The target is the Gamma-butyrobetaine hydroxylase-like N-terminal domain-containing protein from Planctopirus.

Target sequence: MPTDAPEIIRAHRETGLFELKWPGESELFVRFFDVRCGCSCAVCVDEFTGELLLDPAKIPAEIAPAGLDLVGQYAIRIRWNDGHNTGLYTWERLQQLAHADR

Starting binder sequence: HNEREAKIARLRADLDRFSRLPRFFQRNAPELMTRMLNYMVRVDSEEDWAALSDEELDDMEEIFEEMFEVLERAQQ

All structures and outcomes here were computed, so each verdict reflects a prediction about the interface and no measured affinity.

The first candidate, D48N, ranked worse than the starting design, which remained the baseline. D48, in the binder's fourth helix, had formed a salt bridge with target R13, whereas the similarly sized but neutral asparagine held no lasting contact. Binder R23 also lost its salt bridge to target D4, and binder D44 its packing against target E14.

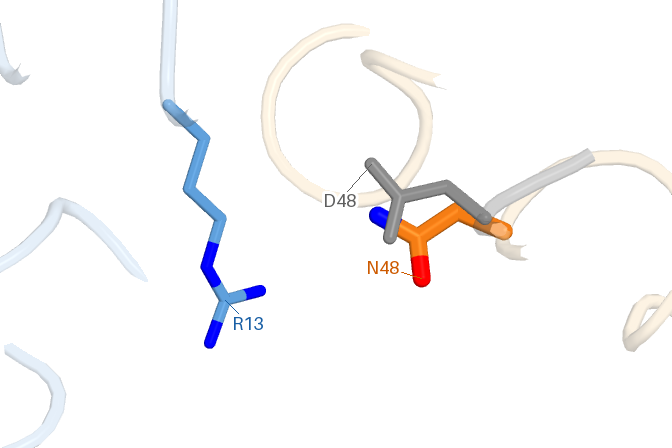
D48N beside target R13, with the old side chain in gray, the new one in orange and target residues in blue. Throughout, dashed lines are the polar contacts of just the one model drawn; the discussion ignores those that don't recur across predictions.

With M40Y, predicted affinity decreased sharply. The methionine, in the binder's third helix, had rested against target R10 and A11, and the tyrosine variant could not be placed with confidence. A flexible chain may fit against this target strand where a broad, rigid ring cannot.

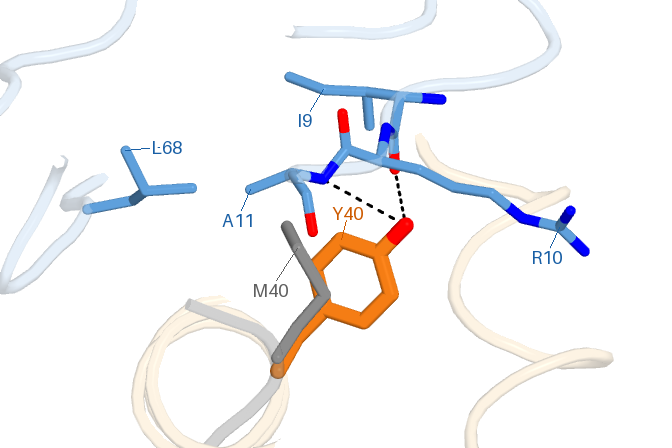
M40Y with target I9, R10, A11 and L68.

D44S was expected to be a weaker binder. From a binder loop, D44 had lain against target H12, R13 and E14 and hydrogen-bonded to the backbone of the latter two. The shorter serine kept only the contacts with R13, and binder V41 lost its backbone hydrogen bond to that residue. Removing a negative charge near target E14 apparently did not compensate.

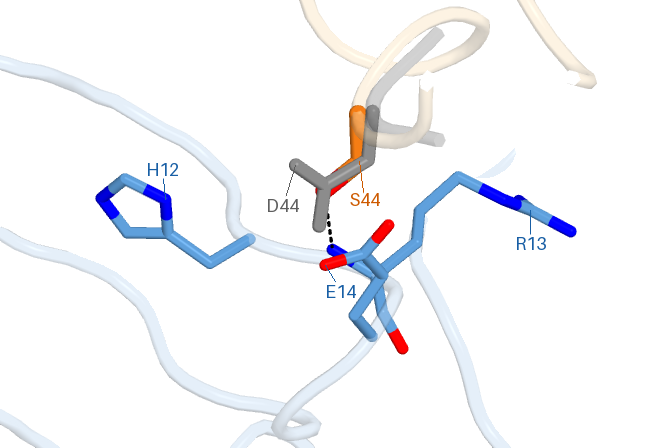
D44S with target H12, R13 and E14.

Predicted binding was reduced by D48I, and the modelled complex was uncertain. Isoleucine has no charge with which to replace the aspartate's salt bridge to target R13, a plausible reason for the decline.

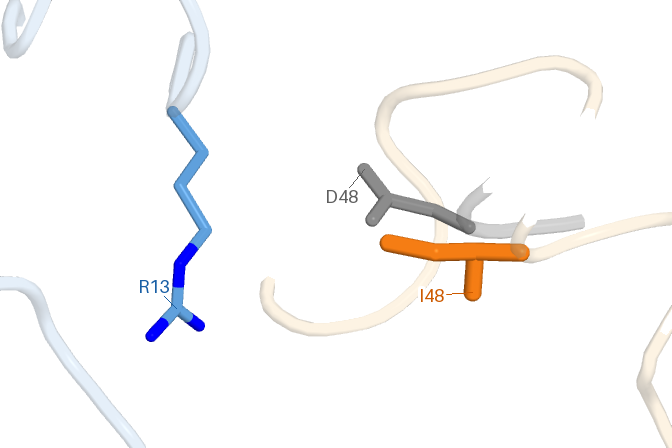
D48I with target R13.

L15S was predicted to be severely damaging. This leucine in the binder's first helix had only grazed target R10, so its interface contacts do not explain the result, and no reliable pose emerged with serine. The leucine may instead support the binder's own fold.

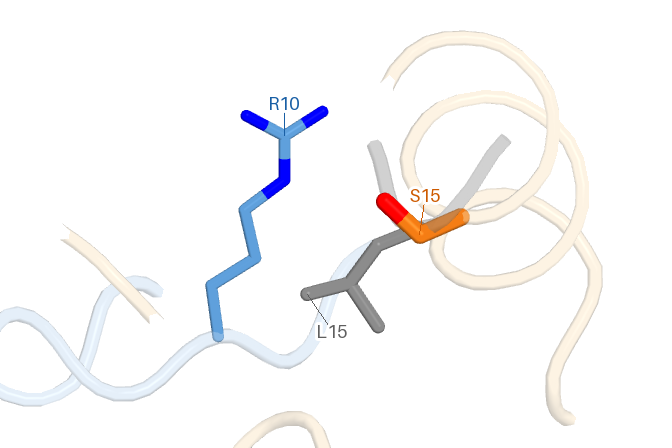
L15S with target R10.

Q26E left predicted binding essentially unchanged and was not kept. In the binder's second helix, Q26 had packed against target L70, Q73 and W91 and hydrogen-bonded to W91 and the G72 backbone. Glutamate preserved all but the G72 bond. That fits its similar shape and its inability to donate a hydrogen bond, and suggests the G72 bond was dispensable.

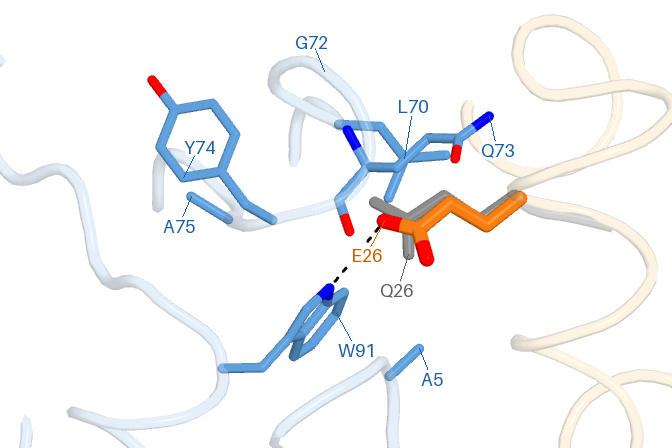
Q26E with target residues including L70, G72, Q73 and W91.

D44R ranked far worse and gave no trustworthy binding arrangement. A positive charge might seem a good match for target E14, but the aspartate had been bonding to the backbone of R13 and E14. Arginine is much longer and cannot accept hydrogen bonds from backbone NH groups, which probably outweighed any attraction.

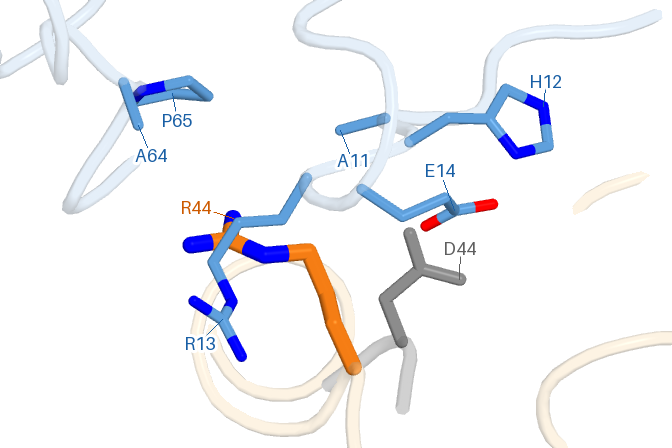
D44R with target residues including H12, R13 and E14.

P22K was expected to be a much weaker binder. The proline, in the loop before the binder's second helix, had sat against target P6, E7, I8 and I9. With lysine the pose was doubtful, perhaps because a long, charged side chain could not fit so close to this stretch.

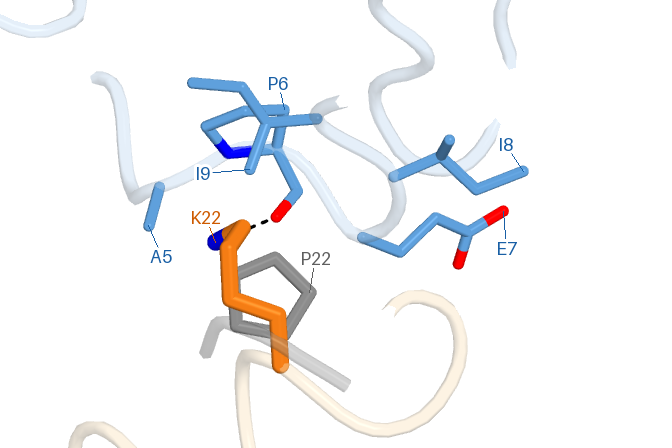
P22K with target A5, P6, E7, I8 and I9.

Predicted affinity decreased with D48Y, whose placement on the target was also uncertain. Aromatic rings can stack against arginine, but nothing here suggested that tyrosine could make up for the salt bridge to target R13.

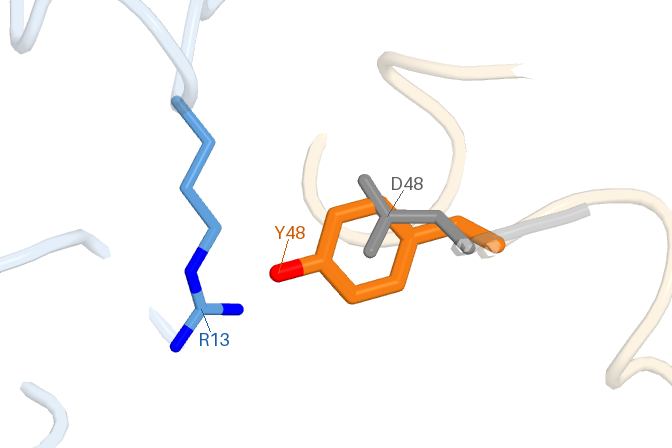
D48Y with target R13.

D48Q also ranked worse. Glutamine merely brushed target R13 and E14, while binder V41 lost its packing against target A66 and binder D44 its packing against R13. Every neutral replacement at position 48, whether polar, aliphatic or aromatic, had fallen short, which pointed to the negative charge as the useful feature.

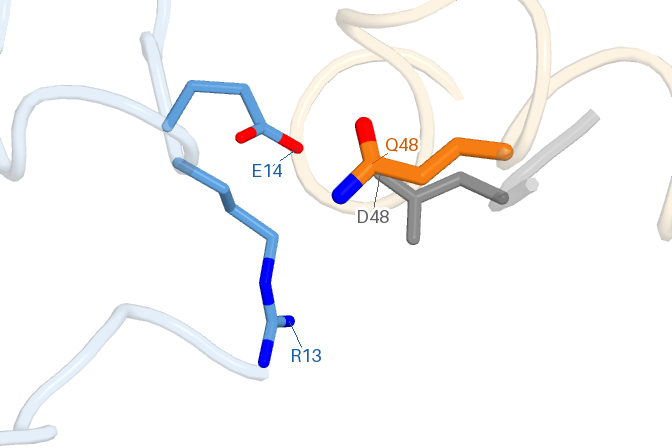
D48Q with target R13 and E14.

V41H greatly reduced predicted binding and left the pose unresolved. In the binder's third helix, the valine had nestled against target P65, A66 and L68, with its backbone hydrogen-bonded to target R13. A larger, polar ring was probably a poor match for that nonpolar patch.

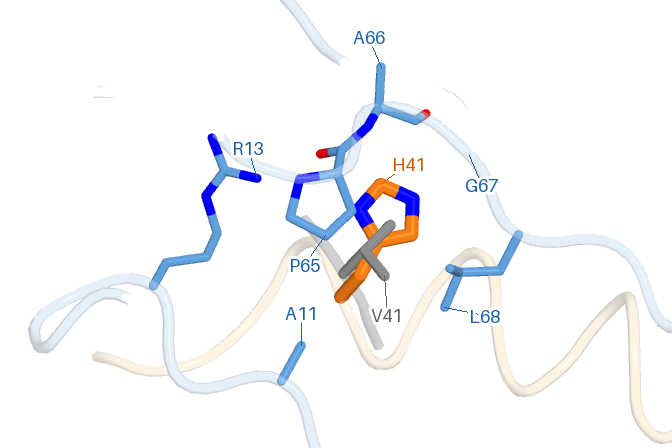
V41H with target residues including R13, P65, A66 and L68.

D44N was predicted to be damaging. Asparagine still packed against target H12 and R13, but its hydrogen bonds went to the backbone of A11 and R13, leaving E14 behind. Binder S45 also stopped packing against E14, and the salt bridge from binder R23 to target D4 disappeared. Since size barely changed, the carboxylate itself seemed to matter.

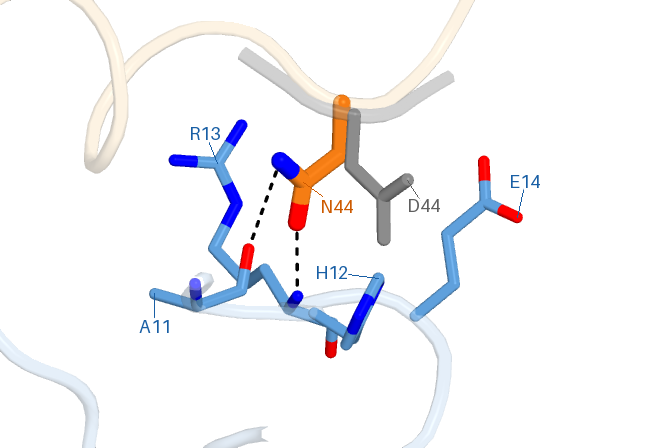
D44N with target A11, H12, R13 and E14.

With P22A, predicted affinity increased greatly, and this candidate became the baseline. The proline's packing along target P6 to I9 gave way to a hydrogen bond between the alanine's backbone and that of target E7. Binder L21 and R23 gained similar bonds to target E7 and P6, respectively. R23 lost its salt bridge to target D4, and binder Q26 traded its hydrogen bonds to target G72 and W91 for one to the Q73 backbone.

Proline lacks a backbone NH and restricts the chain, so replacing it probably let the loop pair with the target strand. Lysine also supplies an NH yet had fared badly, suggesting that the side chain needed to be small too.

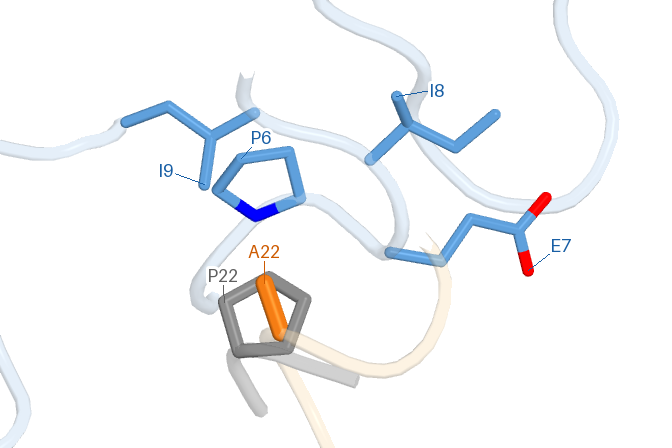
P22A with target P6, E7, I8 and I9.

On the new baseline, D44V ranked far worse. Valine, whose side chain cannot hydrogen-bond, retained only packing against target R13. Binder D48 lost its salt bridge to R13, and binder M40 and S45 lost packing against target A11 and E14, respectively. Binder S19 gained a hydrogen bond to target R10 and binder A22 packed against target I9, but binder R20 came close to the like charge of R10. The aspartate thus appeared to steady its neighbors as well as making its own contacts.

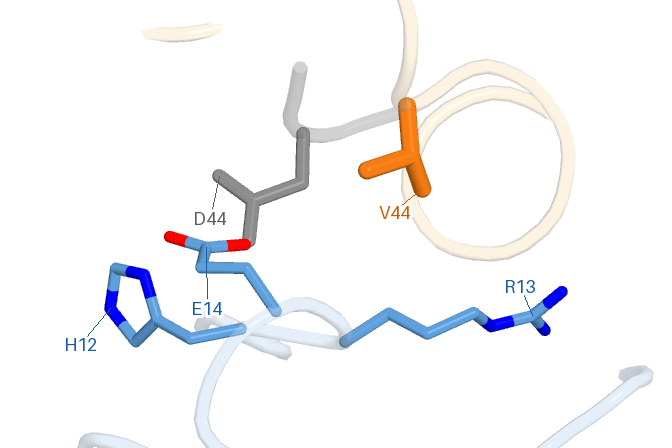
D44V with target H12, R13 and E14.

Q26N was predicted to be advantageous and joined P22A in the baseline. The shorter amide kept the glutamine's packing against target A5, L70 and Q73 and its hydrogen bond to the Q73 backbone, but no longer touched target W91. Binder A22 gained packing against target I9, the backbone of binder R27 bonded to Q73, and binder T34 bonded to the L70 backbone. Binder V41 lost its backbone bond to target R13. The shorter side chain may have let the neighboring helices settle closer to the target.

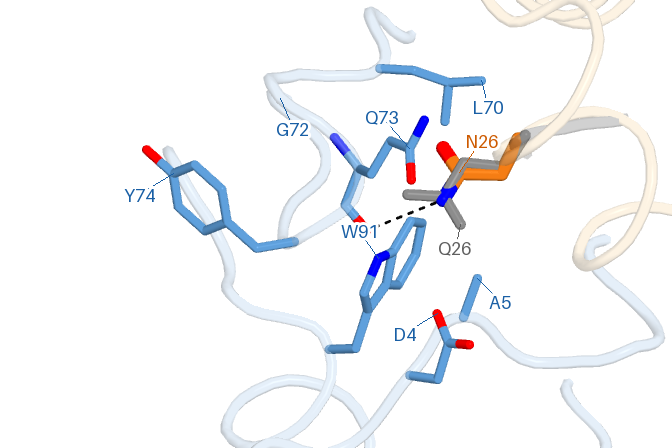
Q26N with target residues including A5, L70, Q73 and W91.

E46L was predicted to be tolerated, ranking about level with the baseline, and was not carried forward. Neither glutamate nor leucine at this position in the binder's fourth helix made sustained contact with the target. A salt bridge appeared between binder R20 and target E27, without a clear benefit.

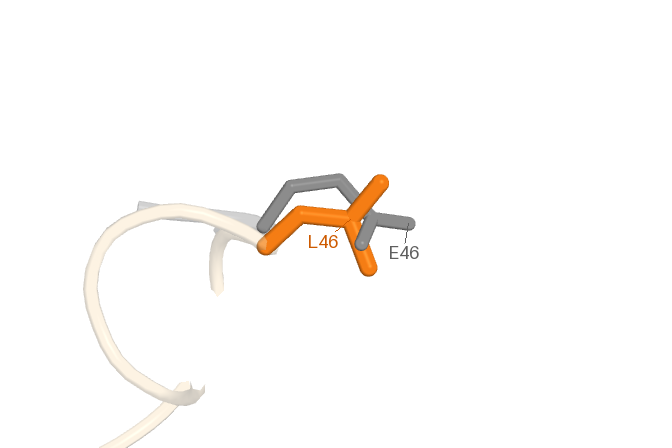
E46L, with no target residue close enough to be drawn.

The best design overall was P22A/Q26N, which had a confidently modelled interface and was expected to be a much stronger binder than the starting design.

Final binder sequence: HNEREAKIARLRADLDRFSRLARFFNRNAPELMTRMLNYMVRVDSEEDWAALSDEELDDMEEIFEEMFEVLERAQQ

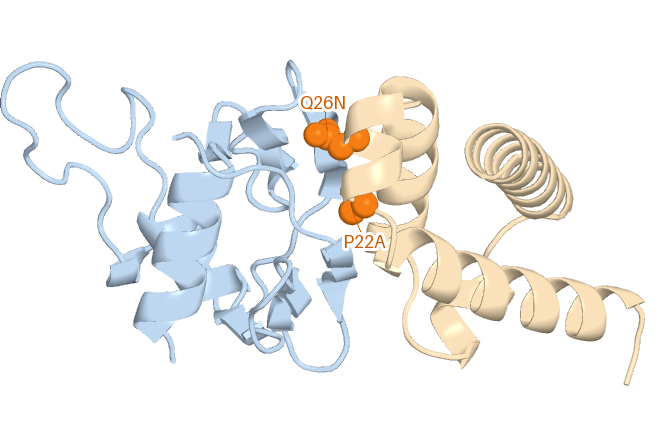
The whole final complex, with the target in pale blue, the binder in pale orange and the side chains changed by P22A/Q26N as orange spheres.

For this target, the predictions favored a binder whose backbone paired with target P6, E7 and I9 through positions 19 and 21 to 23. Position 22 did best with a small alanine, ahead of both proline and lysine. At position 26, the short amide of asparagine was preferred beside target L70 and Q73, and contact with target W91 was not required.

The binder's third helix supplied nonpolar packing, with M40 against target I9 to A11 and V41 against target P65, A66 and L68. Larger rings were strongly disfavored at both positions. Binder M33 and L37 packed around target L70, and binder D16 and R27 formed salt bridges with target R10 and D4, respectively, although no swap tested these residues.

Beside target R13 and E14, the predictions favored aspartate at binder position 44 for backbone hydrogen bonds and at position 48 for a salt bridge, with even asparagine falling short at both. They also argued against replacing binder L15 with a small polar residue despite its slight target contact, while position 46 accepted either a charged or a nonpolar side chain.